# Substitutions in a nanobody against a YlxR family protein

The target is a YlxR family protein from Candidatus Stercoripulliclostridium.

Target sequence: MYTPERMCAVCRKRLPKEKLLRIAVNSDGVRVDFSGKLQGRGAYLCKDSACIDKCIKKRMLERILKTEVPSQIYETLQSVRNGQEKAE

Starting nanobody, numbered sequentially along the chain: QVQLQESGGGLVAAGGSLRLSCAASGNIDNILSIGWYRQAPGKERELVASIIGGFKIRYADSVKGRFTISRDNAKNTVYLAMASLKPEDTAVYYCAARVLPAFLTPRSTGGPTDYWGQGTQVTVSS

A model of the two together, with the target as the first chain:
């Protein structure tokens, strides 16, 4: 059975989609897509904290997505990296 | 909007087990995190367990090894399996979700929104 793979935009490793976080982009803007069902083109990051950290620290999403990226998107990535307990 | 419905609470003897359920409906594709909080009489509401991003699980130290959070994606339901229950676990248990705003542009100002269920009572008798 074929398992879809995508490339992490940070480390360029190819992984099954379920091991990756999706960032969706469409005419309405940008969003982290936890369901994998949101409309738009997608960019993918490893769920590994190293790739998430690098993406945040180097502000890589603008180059990856070729669009302006609201800071709230990076704040969402930080929440996933740190977990929910710090957000309170 | 997200609606959360808890069930499964009740009275149980110390050492016993219960499983709580939280059915989520509405715009559930936008959930950043979902999990369980509890509030005992005279105390502040505290985290019990949560699932972040659909994959990262966190537990309060007081419940590690006794409680297990899990998710059934087909039913959009989150469970809290509670074992080895103690009288100090007596509380109202709330399902809560943190929901991301819609697609964002640089001009967007909204942040995440929290939704809570109505709570389900768990009473552990000594």

All structures here are computed, and every outcome is a score of the predicted interface rather than a measurement.

1. With Gly53→Ala in CDR2 and Leu100→Tyr in CDR3, the nanobody ranks lower than the start, which remains the working design. The new methyl at 53 meets target Phe34 and Val80. Leu100, however, lies against both target Phe34 and Thr76, while tyrosine keeps only Thr76, and binder Arg58 slips off target Gly83. These losses may outweigh the methyl's gain.

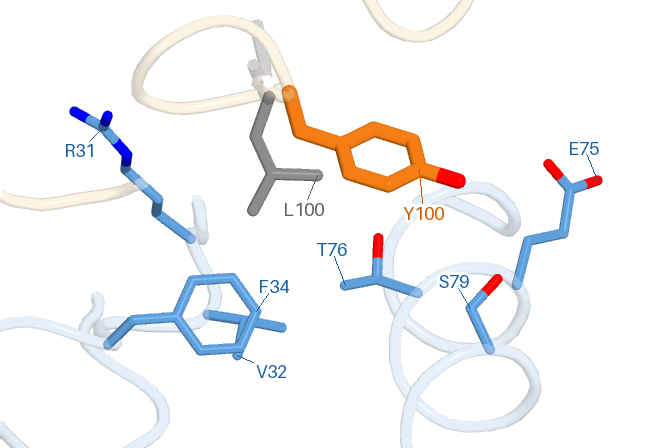
Leu100→Tyr near target Phe34 and Thr76, with the old side chain gray, the new one orange and target residues blue. Only one of the repeated predictions is pictured each time, with dashes for its possible hydrogen bonds; the text follows the consensus of the predictions, so the two can differ.

2. The variant carrying Asn30→Asp, Leu32→Phe and Leu100→Ile is predicted to bind far worse. In the working design, Asn30 hydrogen-bonds to target Arg31 and both leucines touch target Phe34. The variant cannot be placed reliably on the target, so there are no new contacts to explain the drop.

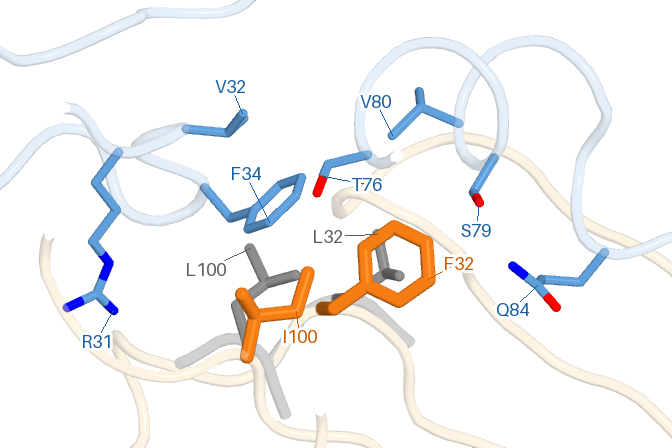
Leu32→Phe and Leu100→Ile, with target Phe34, Thr76, Ser79 and Val80.

3. Combining Leu32→Phe, Gly53→Ala and Arg58→Asn gives a variant that ranks higher and becomes the working design. Where Leu32 reaches only target Phe34, the phenyl ring also spans Thr76, Ser79 and Val80. Ala53 fits against target Phe34 and Val80, and Asn58 hydrogen-bonds to the backbone of target Gly83, replacing arginine's bond to that of Asn82. Fuller burial of this hydrophobic patch is a plausible cause, though no substitution is tested alone.

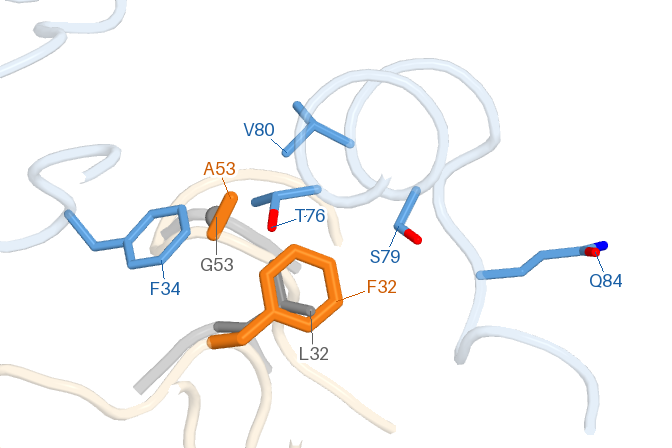
Leu32→Phe and Gly53→Ala beside target Phe34, Thr76, Ser79 and Val80.

4. Asn30→Asp with Ile31→Met, both in CDR1, is superior by the score, and both join the working design. Position 30 trades its hydrogen bond to target Arg31 for one to Ser35, despite the like charge of target Asp33 nearby. Next door, binder Asp29 gains a main-chain hydrogen bond with target Ser35 and a salt bridge to Lys37. Met31, like isoleucine, only grazes target Phe34, so the gain probably reflects the loop's new polar contacts.

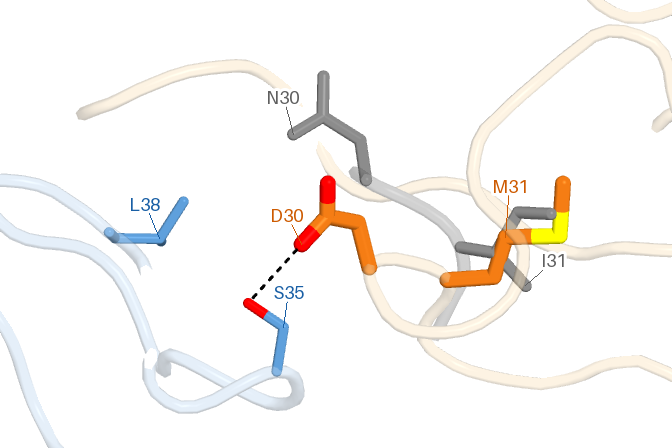
Asn30→Asp and Ile31→Met near target Ser35 and Leu38, with the previous binder superimposed on the new model.

5. Gly54→Asn, Leu100→Tyr and Pro112→Arg together rank lower. Asn54 adds a hydrogen bond to the backbone of target Phe34, and Arg112 merely brushes the target's C-terminus. Tyr100 gives up leucine's contacts with target Phe34 and Thr76, and its backbone takes over binder Pro101's hydrogen bond to target Arg31. The lost nonpolar contact may matter more than the added bond.

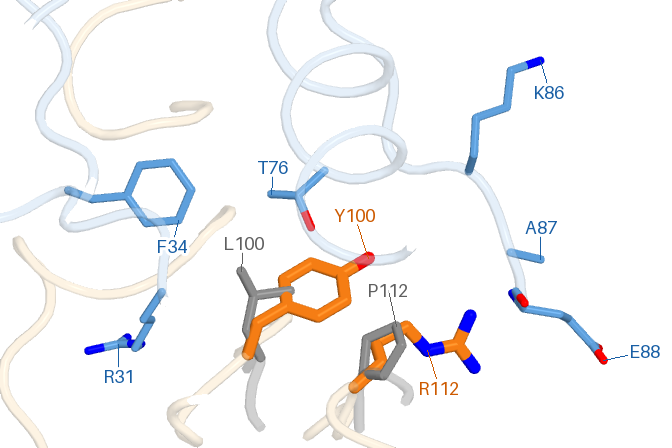
Leu100→Tyr and Pro112→Arg, with target Arg31, Phe34, Thr76 and Lys86 to Glu88.

6. With Gly54→Asn, Leu100→Tyr and Gly110→Arg, the nanobody is predicted to bind far worse. Asn54 again finds the backbone of target Phe34. Tyr100 holds target Thr76 and bonds through its backbone to Arg31, but leaves Phe34. Arg110 finds no lasting partner, and binder Asp29 no longer rests against target Ser35, so the added bulk seems to buy nothing.

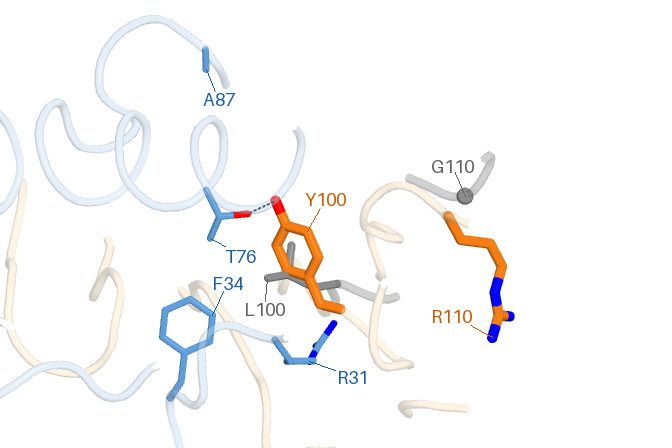
Leu100→Tyr and Gly110→Arg, with target Arg31, Phe34, Thr76 and Ala87.

7. The combination of Leu100→Tyr, Gly110→Arg and Pro112→Arg is inferior by the score. Neither arginine forms a salt bridge, although Arg112 skims target Glu88. Tyr100 again lacks the contact with target Phe34 and replaces binder Pro101 as the backbone partner of target Arg31. A long, flat ring may fit this spot less well than branched leucine.

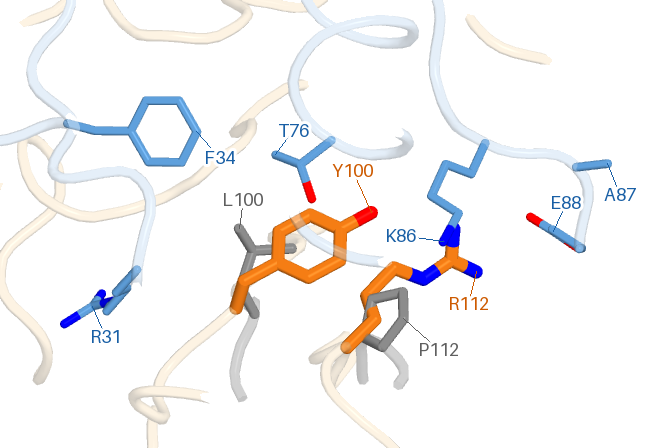
Leu100→Tyr and Pro112→Arg, shown with target Arg31, Phe34, Thr76 and Glu88.

8. Ile57→Pro with Asp114→Asn ranks far lower. Neither original residue has a persistent target contact, and the variant yields no dependable complex, so contacts cannot explain the result. The effect may be indirect: proline removes a backbone NH and restricts the chain between binder Lys56 and Asn58, which both bond to the target.

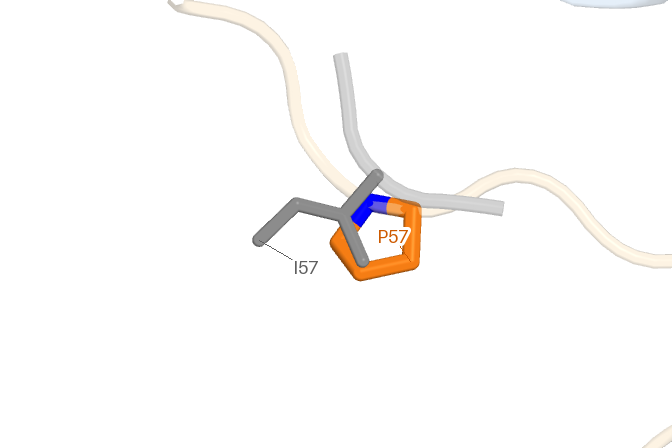
Ile57→Pro, with no target residue near enough to draw.

9. Pairing Leu100→Tyr with Gly110→Arg makes a variant that is far inferior by the score. Tyr100 now hydrogen-bonds to target Ser79, and the Arg110 backbone to target Gln72. Against that, position 100 loses target Phe34, binder Ile52 loses target Glu85, and binder Lys56 trades its bonds to the backbone of target Val80 and Arg81 for contact with Gln84. The new bonds apparently do not compensate.

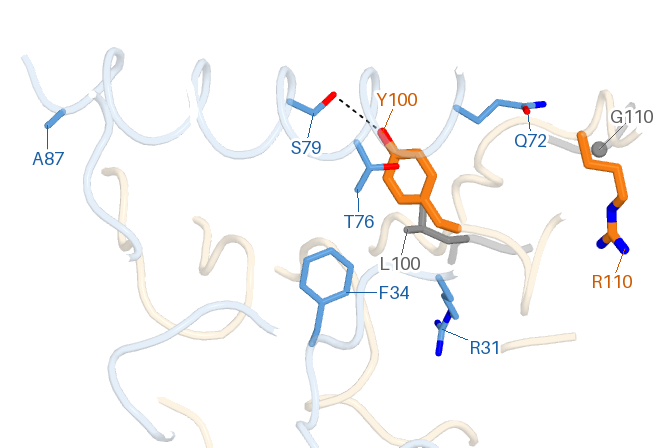
Leu100→Tyr and Gly110→Arg, with target Phe34, Gln72, Thr76 and Ser79.

10. The variant with Ile52→Phe, Leu100→Ala and Phe103→Glu is predicted to bind far worse, and its placement is unreliable. In the working design, Phe103 nestles among target Ala24, Asn26, Asp28, Gly29, Val30, Arg31 and Leu38. Glutamate would put a charge in that partly nonpolar site, close to Asp28. Alanine would also shorten the reach toward target Phe34, and Phe52 might crowd target Gly83 to Glu85, so any of the three could contribute.

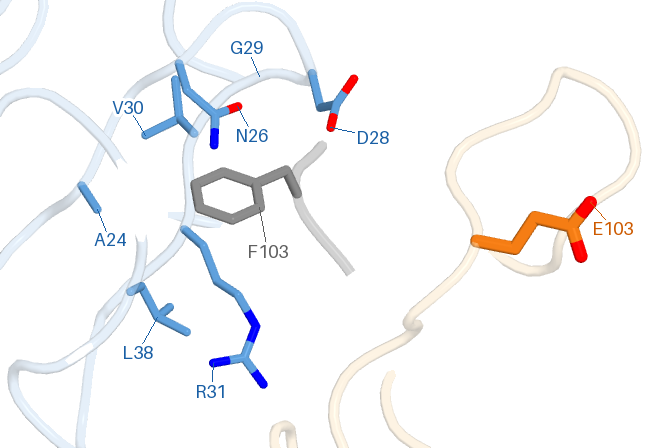
Phe103→Glu among target Ala24, Asp28, Val30, Arg31 and Leu38, with the variant superimposed on the working design's model.

11. Phe55→Met, Pro106→Ile and Ser108→Thr rank lower as a set. Ile106 adds target Pro70 to proline's contact with Glu68, and Thr108 preserves the backbone bond to target Gln72. Met55 keeps target Lys47 but not Val80, while binder Lys56 loses its bonds to the target backbone and binder Ile52 leaves target Glu85. The cost probably lies in this loosening of CDR2.

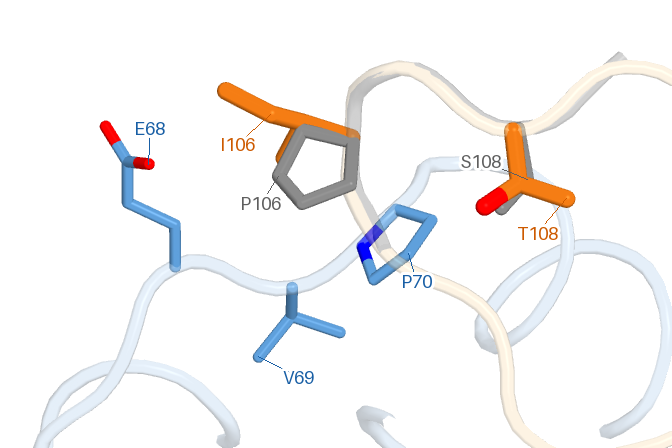
Pro106→Ile and Ser108→Thr beside target Glu68, Val69 and Pro70.

12. With Asp29→Leu, Phe55→Ile and Leu104→Tyr, the design ranks far lower. Ile55 and Tyr104 keep their predecessors' contacts and add target Gln84 and Ile73, respectively. Leu29, however, cannot form the salt bridge to target Lys37, and it loses the main-chain bond with Ser35. Binder Lys56 again lets go of the target backbone, suggesting that extra packing is a poor exchange for these polar anchors.

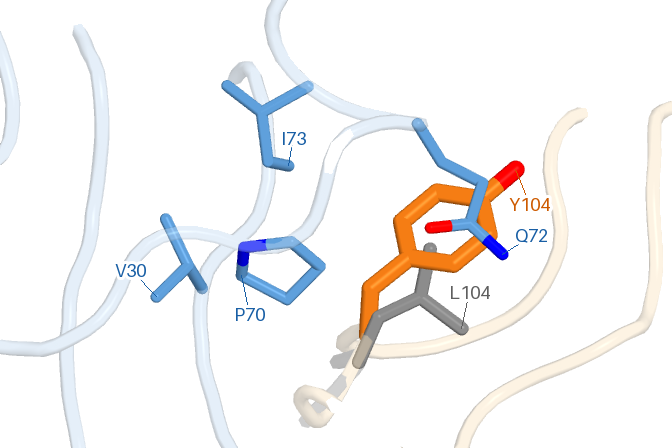
Leu104→Tyr beside target Val30, Pro70, Gln72 and Ile73.

13. Gly54→Asn with Gly110→Arg is inferior by the score. Unlike glycine, Asn54 touches target Phe34 and bonds to its backbone, while Arg110 stays unengaged and binder Ile52 loses target Glu85. These small changes do not clearly explain the outcome; perhaps one of the loops benefits from glycine's backbone freedom.

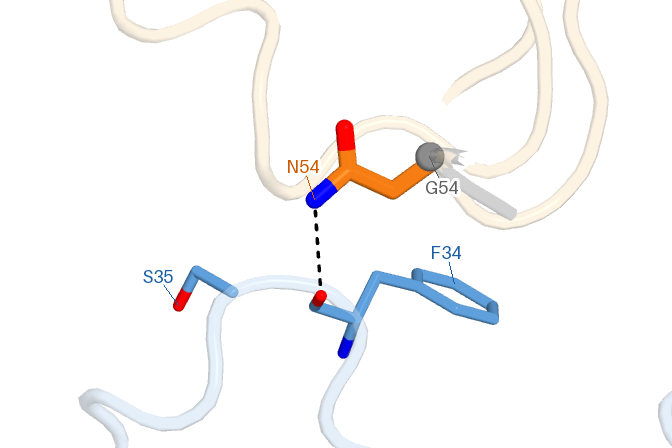
Gly54→Asn next to target Phe34 and Ser35.

14. Given Leu100→Tyr and Pro112→Arg, the nanobody is predicted to bind far worse. Arg112, like proline, has no stable target partner. Tyr100 keeps target Thr76 and makes a backbone bond to Arg31 but again forfeits Phe34, and binder Lys56 loses its bond to target Val80. Losing Phe34 is the common thread among the Tyr100 variants, although it does not explain why some fall further than others.

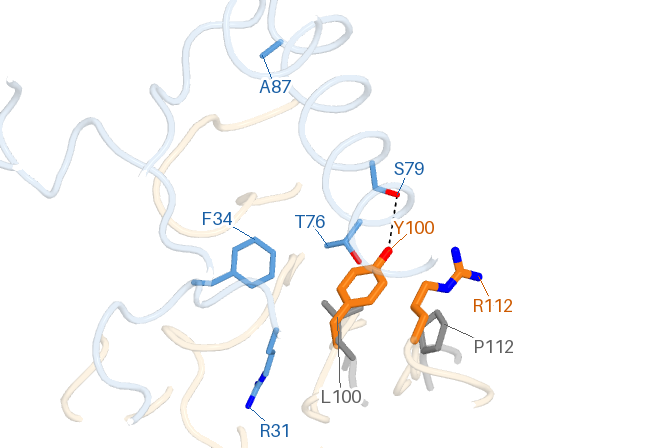
Leu100→Tyr and Pro112→Arg, with target Arg31, Phe34, Thr76 and Ser79.

15. Asp30→Ala with Ser50→Thr ranks lower. Position 50 has only a glancing contact with target Glu85 either way. Alanine removes the like-charge pairing with target Asp33, but also the hydrogen bond to target Ser35, which suggests that the bond is worth more than the repulsion costs.

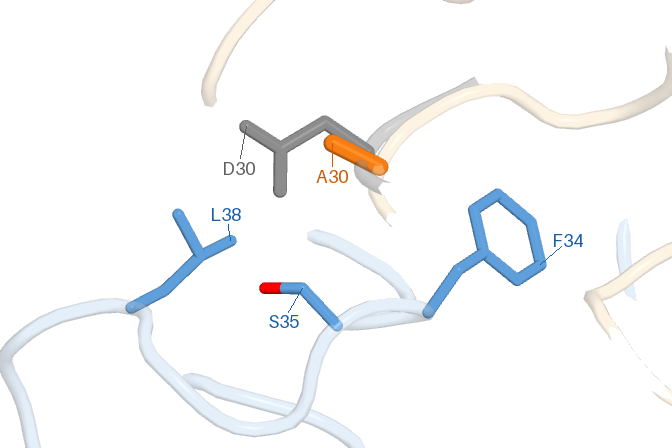
Asp30→Ala near target Phe34, Ser35 and Leu38.

16. Asp30→Asn and Asn58→Arg restore two starting residues, and the variant is inferior by the score. Arg58 swaps the bond to target Gly83 for a salt bridge with Glu85, and binder Ser33 and Arg98 gain bonds to the backbone of the target's tail. In CDR1, Asn30 and Asp29 both lack their positions' former hydrogen bonds with target Ser35. That attachment seems to count for more than the gains along the tail.

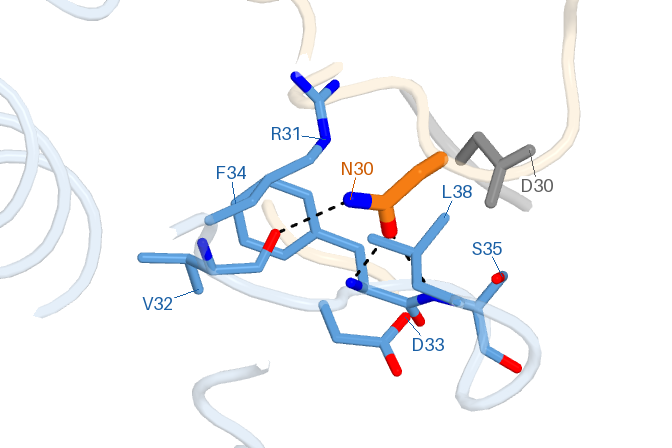
Asp30→Asn near target Arg31, Asp33, Phe34, Ser35 and Leu38.

17. Phe103→Asn with Gly110→Thr ranks far lower, and no trustworthy binding arrangement emerges. A small polar amide is unlikely to fill the ring's site among target Ala24, Val30 and Leu38. Gly110 only skirts target Gln72, but replacing it could also alter CDR3, so the two effects cannot be separated.

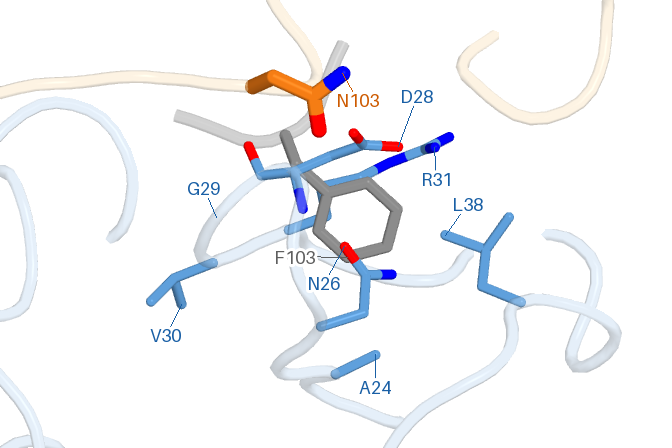
Phe103→Asn, with target Ala24, Asn26, Val30, Arg31 and Leu38.

The best design overall is variant 4, carrying Asn30→Asp, Ile31→Met, Leu32→Phe, Gly53→Ala and Arg58→Asn. It is predicted to bind far better than the start, with moderate confidence in the modelled interface.

Final sequence: QVQLQESGGGLVAAGGSLRLSCAASGNIDDMFSIGWYRQAPGKERELVASIIAGFKINYADSVKGRFTISRDNAKNTVYLAMASLKPEDTAVYYCAARVLPAFLTPRSTGGPTDYWGQGTQVTVSS

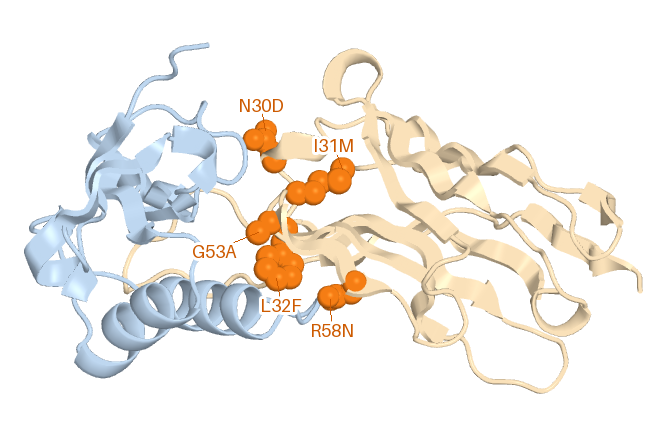
The whole final complex, with the target pale blue, the binder pale orange and side chains that differ from the start as orange spheres.

The predictions favor a binder that covers target Phe34, Thr76 and Val80 with nonpolar side chains: an aromatic ring at 32, a methyl at 53 and leucine at 100, flanked by binder Ile52 and Phe55. In CDR3, they favor keeping Phe103 in its site among target Ala24, Val30 and Leu38, with binder Leu104 pairing its backbone with that of Val30.

Around this core they favor specific polar anchors: aspartates at binder 29 and 30 for target Ser35 and Lys37, and binder Lys56 and Asn58 for the backbone of target Val80, Arg81 and Gly83. Because substitutions always come in groups, each preference is an inference. On that evidence, the things to avoid are tyrosine at 100, polar residues at 103, proline at 57, unpaired arginines at 110 or 112, and new contacts that come at the expense of the CDR1 or CDR2 hydrogen bonds.